Nanobody designs against an SMI1/KNR4 family protein

The nanobody covers a mostly helical surface of an SMI1/KNR4 family protein, where glutamates and arginines lie alongside an exposed tryptophan. All structures and binding effects described here are computed, not measured.

Target: MYDPAALEALVAPPSREVPPVDWQQLEERLEFALPLDYKWLVERYGPGSFGDFFRVFQPACQRQGIDLEYQHERTSWALEYLVERGHSLPRMPSELLAFGRSDNGDVAYWITSSSDDPNNWKVAVGEARGPLWEEFDGGVVEWLTAVLSRSYRVAIFPKDFPRRHPAFHPYDL

Starting nanobody: DVQLVESGGGLVQPGGSLRLSCAASESTFLSRYIAWYRQGPGEQRELVAVILRDGEAFYADSVKGRFTISRDNAKNMVYLLMSNLRPEDTAVYYCNRARYHPWGQGTQVTVSS

Numbering runs sequentially along each chain, not by an antibody scheme. Replacements are always in the binder, and each mutant is built on and compared with the parent sequence, the best design up to that point.

Mutant 1. The Y33H variant shows far poorer predicted binding. In CDR1, binder Y33 lies against target E73, S76 and W77, and its backbone hydrogen-bonds to E73. With histidine the complex cannot be placed reliably, perhaps because the smaller, more polar ring covers this patch less well.

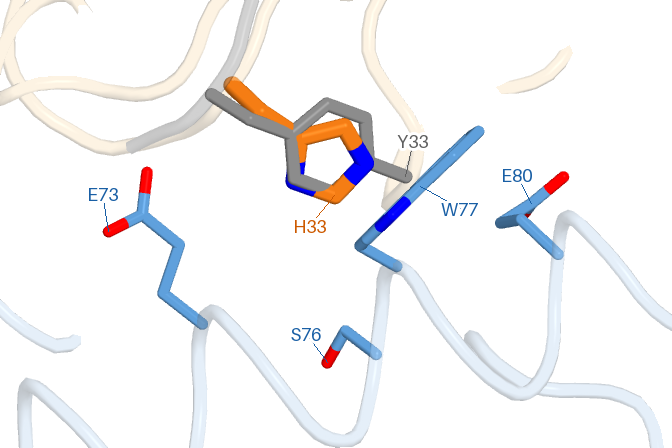
Y33H beside target E73, S76, W77 and E80, with the old side chain gray, the new one orange and target residues blue. Each close-up shows one of several predicted models, with close polar atoms joined by dashes; the discussion ignores those that don't recur across predictions.

Mutant 2. Predicted affinity after R99T is sharply reduced. Binder R99, in CDR3, forms a salt bridge with target E84. Threonine is short and neutral, and the mutant has no dependable binding mode, suggesting that the arginine's reach or charge matters.

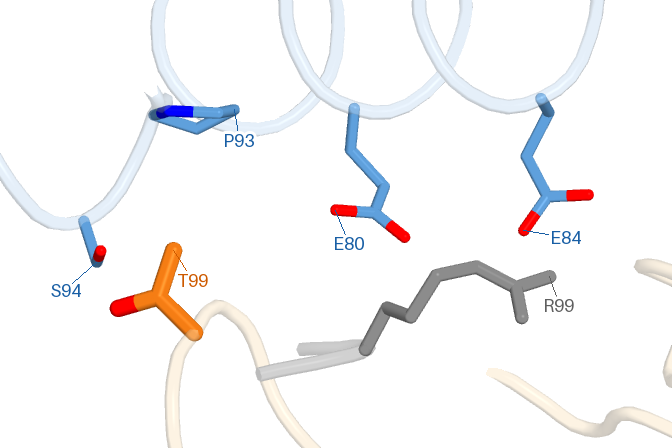
R99T laid onto the parent's pose, near target E80, E84, P93 and S94.

Mutant 3. With Y33L and F58E, the binder is predicted to be much looser than the parent sequence. Both original rings, in CDR1 and CDR2 respectively, touch target W77. Removing them and adding a charge leaves the placement uncertain, and their effects cannot be separated.

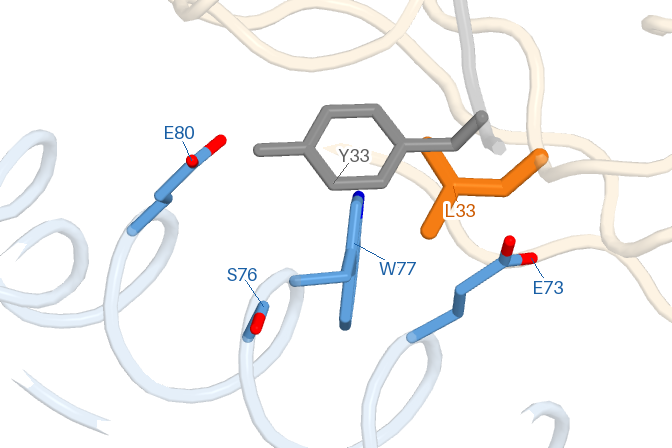
Y33L beside target E73, S76, W77 and E80.

Mutant 4. The R32H/Y100D variant shows better predicted binding. In CDR1, binder H32 rests against target E73, which the arginine only grazed. In CDR3, binder Y100 lay against target P93 and S94, whereas the small, polar D100 hydrogen-bonds to S94. Binder S31 also gains contact with target R29. Either replacement could be responsible, and both enter the parent sequence.

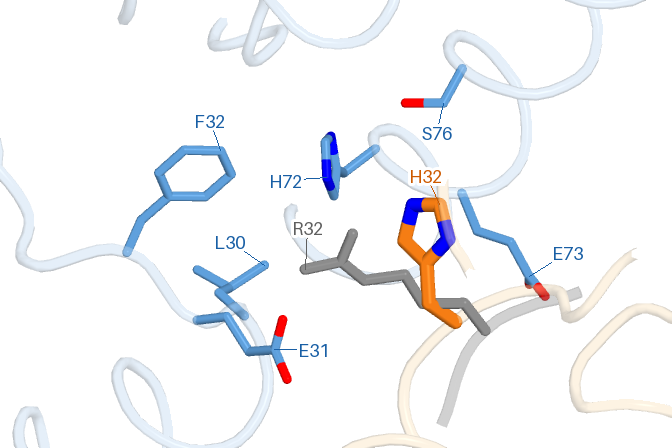
R32H among target L30, E31, F32, H72, E73 and S76.

Mutant 5. Modelled affinity after Y33S and D100T falls steeply. These replacements remove the binder's ring beside target W77 and the carboxylate beside target S94. No trustworthy complex emerges, so neither small hydroxyl side chain can be judged separately.

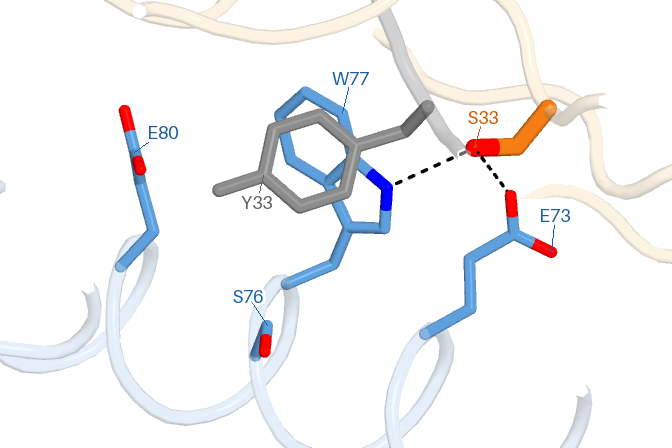
Y33S beside target E73, S76, W77 and E80.

Mutant 6. Y33G is expected to bind far more loosely than the parent sequence. Glycine leaves no side chain against target E73, S76 and W77, and the binder has no clear placement. The backbone group that bonded to E73 remains but appears insufficient.

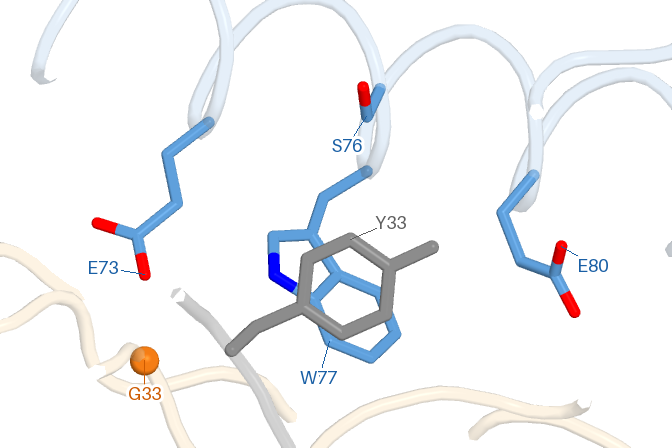
Y33G beside target E73, S76, W77 and E80.

Mutant 7. The L52D/D100K variant shows much poorer predicted binding. Binder L52, in CDR2, sits against target E73, R74 and W77. Aspartate would bring a negative charge near E73, while lysine reverses the binder's charge beside target S94. Either could explain why the complex is unresolved.

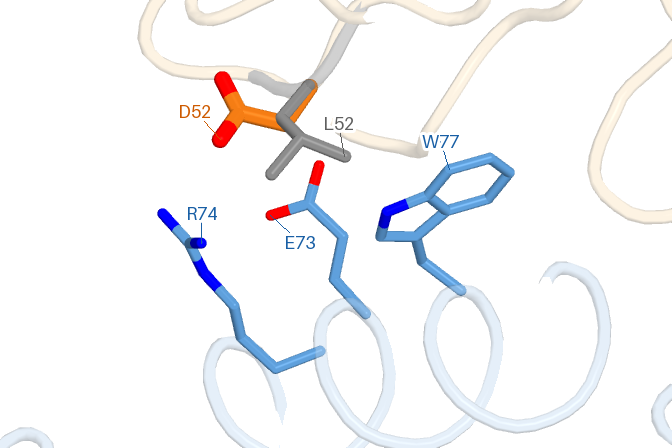
L52D laid onto the parent's pose, near target E73, R74 and W77.

Mutant 8. Computed affinity after Y33A is greatly reduced, and the binding mode is uncertain. A methyl group probably covers too little of the patch that the tyrosine occupies on target E73, S76 and W77.

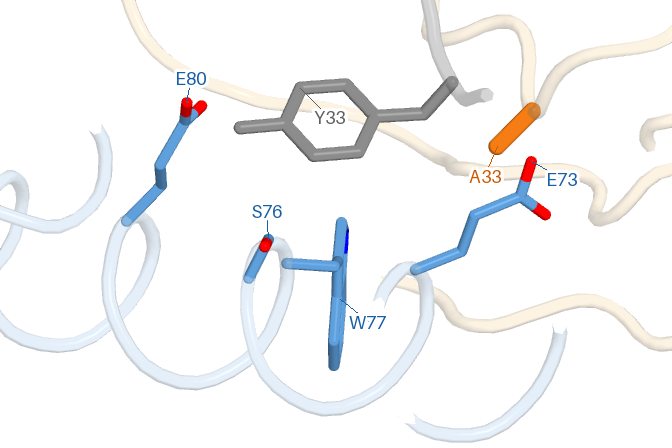
Y33A beside target E73, S76, W77 and E80.

Mutant 9. With Y33F, E56F and R97G, the binder is predicted to be far looser. Binder position 33 loses only its hydroxyl, but salt bridges from binder E56 (CDR2) to target R74 and from binder R97 (CDR3) to target E31 become impossible. The complex is poorly defined, and the hydroxyl's own role stays unknown.

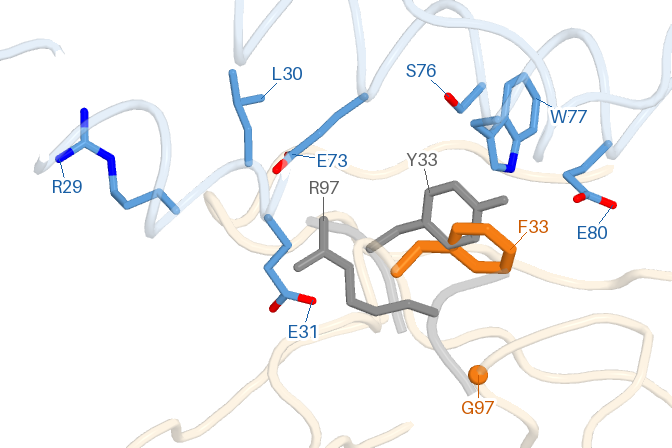
Y33F and R97G with target R29, E31, E73, S76, W77 and E80.

Mutant 10. The S31F/L52Y/A98G variant shows better predicted binding. Binder F31 meets target R29 as serine did, and binder Y52 keeps leucine's contacts with target E73, R74 and W77. Flat rings may suit these arginine and tryptophan neighbours. Binder position 98, in CDR3, remains marginal, although the adjacent R99 gains a backbone hydrogen bond to target E80. Binder F58 shifts from target W77 to Y81, and binder R53 loses its salt bridge to target E73 and nears the like-charged R29. All three replacements are carried forward, with no individual credit.

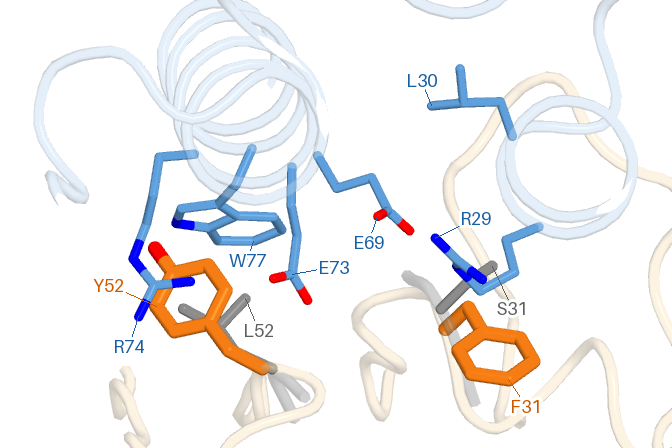
L52Y and S31F with target R29, E69, E73, R74 and W77.

Mutant 11. Predicted affinity after T28I and D54E drops sharply. Binder T28, in CDR1, only skims target E28 and E31, while binder D54, in CDR2, pairs with target R74. Glutamate keeps the charge but adds length, which might upset that pairing. With no reliable complex, the cause is unclear.

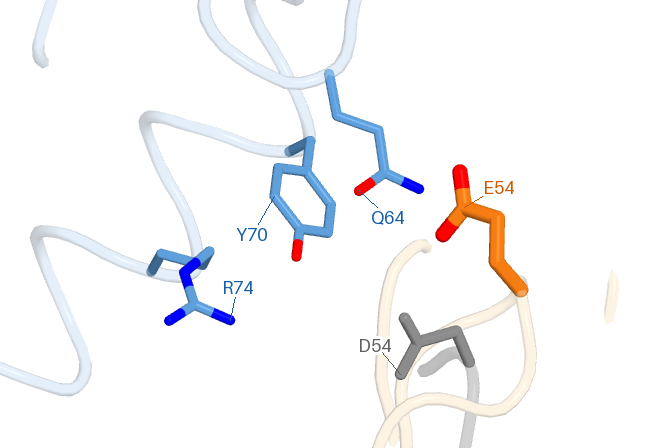
D54E near target Q64, Y70 and R74.

Mutant 12. Y33A, now on the newer parent sequence, is expected to bind more loosely. This time the complex holds: binder A33 keeps the backbone bond to target E73 and touches E73 and W77, but no longer S76. Binder Y37 reaches target W77 and binder E56 bonds to target Y70. However, binder R99 and D100 lose hydrogen bonds to target E80 and the S94 backbone, and binder E46 nears the like-charged target E84. Removing the ring seems to shift the wider interface.

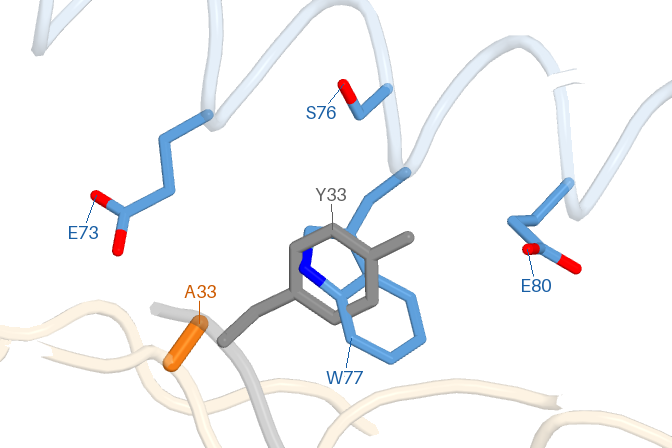
Y33A beside target E73, S76, W77 and E80.

Mutant 13. The F31L/R97M variant shows far poorer predicted binding. Leucine replaces the binder's ring against target R29, and methionine, although long, cannot reproduce the salt bridge to target E31. The placement becomes unreliable, and either change could contribute.

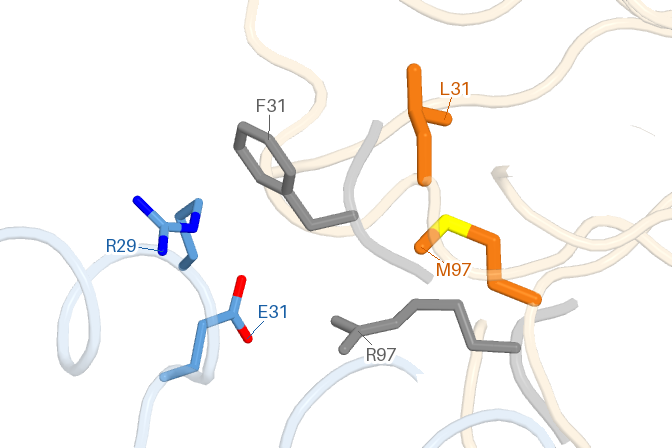
F31L and R97M beside target R29 and E31.

Mutant 14. Predicted affinity after Y52F is improved. Binder F52 touches the same target residues, E73, R74 and W77, so the hydroxyl appears unnecessary. Elsewhere, binder D100 no longer sits near the like-charged target E80, and binder F58 loses target Y81. The contacts do not clearly explain the gain. Y52F joins the parent sequence.

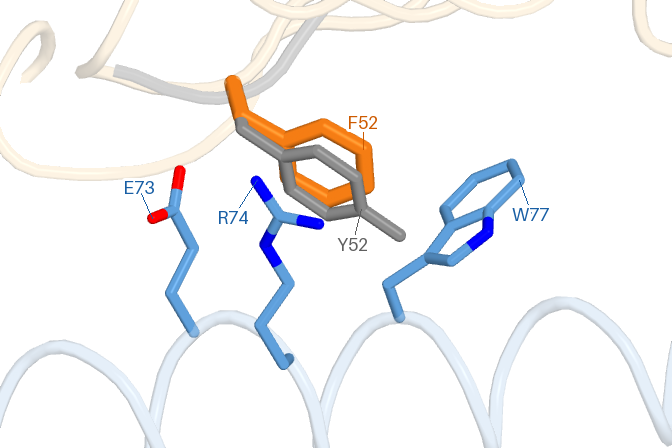
Y52F beside target E73, R74 and W77.

Mutant 15. With Y33V, R53L and D100N, the binder is computed to be much looser. The replacements remove the ring against target W77, the CDR2 salt bridge to target E69 and the charge beside target S94. No credible binding mode remains to tell these losses apart.

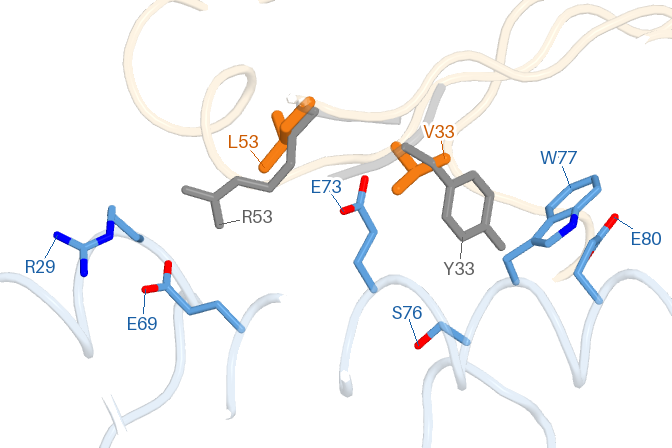
Y33V and R53L laid onto the parent's pose, near target R29, E69, E73, S76, W77 and E80.

Mutant 16. The F31L/V50T/R53N variant shows roughly unchanged predicted binding, and the parent sequence stays. Binder L31 still touches target R29. Binder T50, in CDR2, keeps valine's contact with target W77 and adds a hydrogen bond to it. Binder N53 retains the backbone bond to target E73 but gives up the E69 salt bridge. Binder F58 gains target W77 and Y81, while binder L47 loses W77. Gains may offset losses, but leucine's tolerance here points toward R97M as the problem in mutant 13.

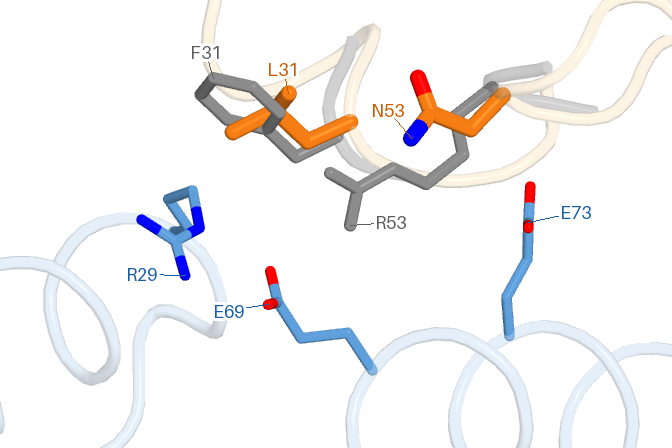
R53N and F31L with target R29, E69 and E73.

Mutant 17. Modelled affinity after T28R, Y33K and E56W is greatly reduced. Binder R28 turns a hydrogen bond with target E31 into a salt bridge. Binder K33 still touches target E73 and W77, bonds to S76 and pairs with E80, but binder Y37 and R99 lose their bonds to E80. Binder W56 only brushes target R74, where glutamate formed a salt bridge. The new charge pairs apparently fail to repay these losses.

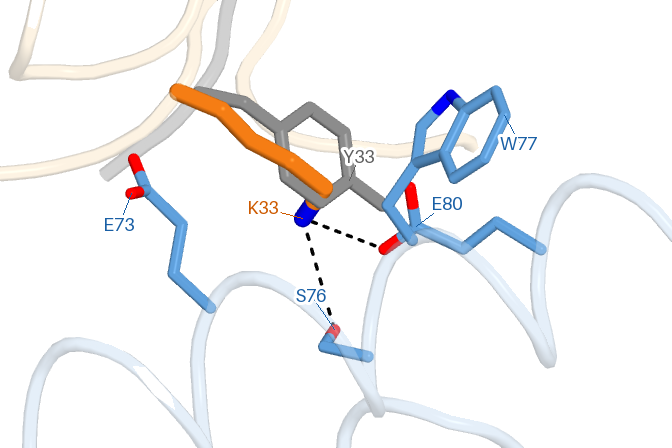
Y33K beside target E73, S76, W77 and E80.

Mutant 18. With Y33M and F52Y, the binder is predicted to be far looser than the parent sequence, and its placement is uncertain. Both positions face target E73 and W77. The sequence differs from mutant 10, which forms a defined complex, only by Y33M, suggesting that flexible methionine cannot stand in for the ring.

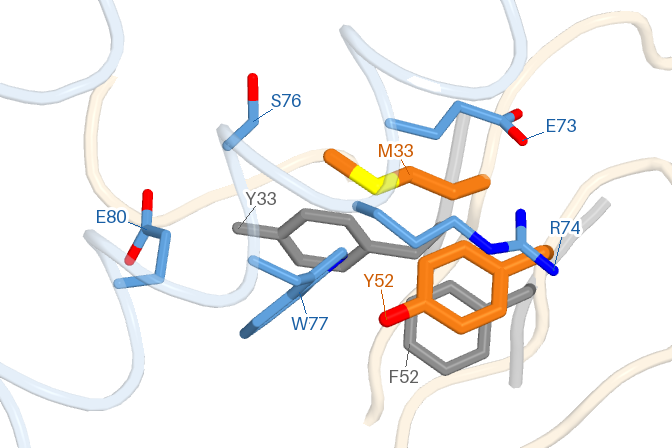
Y33M and F52Y with target E73, R74, S76, W77 and E80.

The best design overall is mutant 14, which carries S31F, R32H, L52F, A98G and Y100D relative to the start. Its interface is modelled with confidence, and its predicted binding is far better than that of the starting nanobody.

Final nanobody: DVQLVESGGGLVQPGGSLRLSCAASESTFLFHYIAWYRQGPGEQRELVAVIFRDGEAFYADSVKGRFTISRDNAKNMVYLLMSNLRPEDTAVYYCNRGRDHPWGQGTQVTVSS

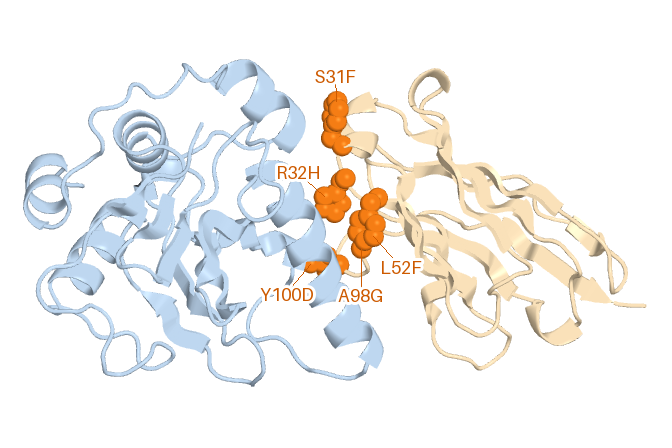
The final complex, with the target pale blue, the binder pale orange and side chains that differ from the start as orange spheres.

The predictions favor aromatic cover of the target helix bearing E73, S76 and W77. Tyrosine at binder position 33 is the clearest preference, since every mutant lacking it fares worse, although only histidine, glycine and alanine are tried as lone replacements. Binder position 52 favors phenylalanine over tyrosine, and binder L47 and V50 add nonpolar contact with target W77.

Around this centre, the predictions favor complementary charges. Binder R99 pairs with target E80 and E84 and is the best supported. Binder R97 opposite target E31, and binder D54 and E56 opposite target R74, also look worth keeping, though they change only in combinations. At the edge, binder D100 hydrogen-bonds to target S94, and binder positions 31, 50 and 53 tolerate at least one joint substitution. The changes to avoid are shrinking Y33, removing the charge of R99, and adding new salt bridges at the expense of existing ones.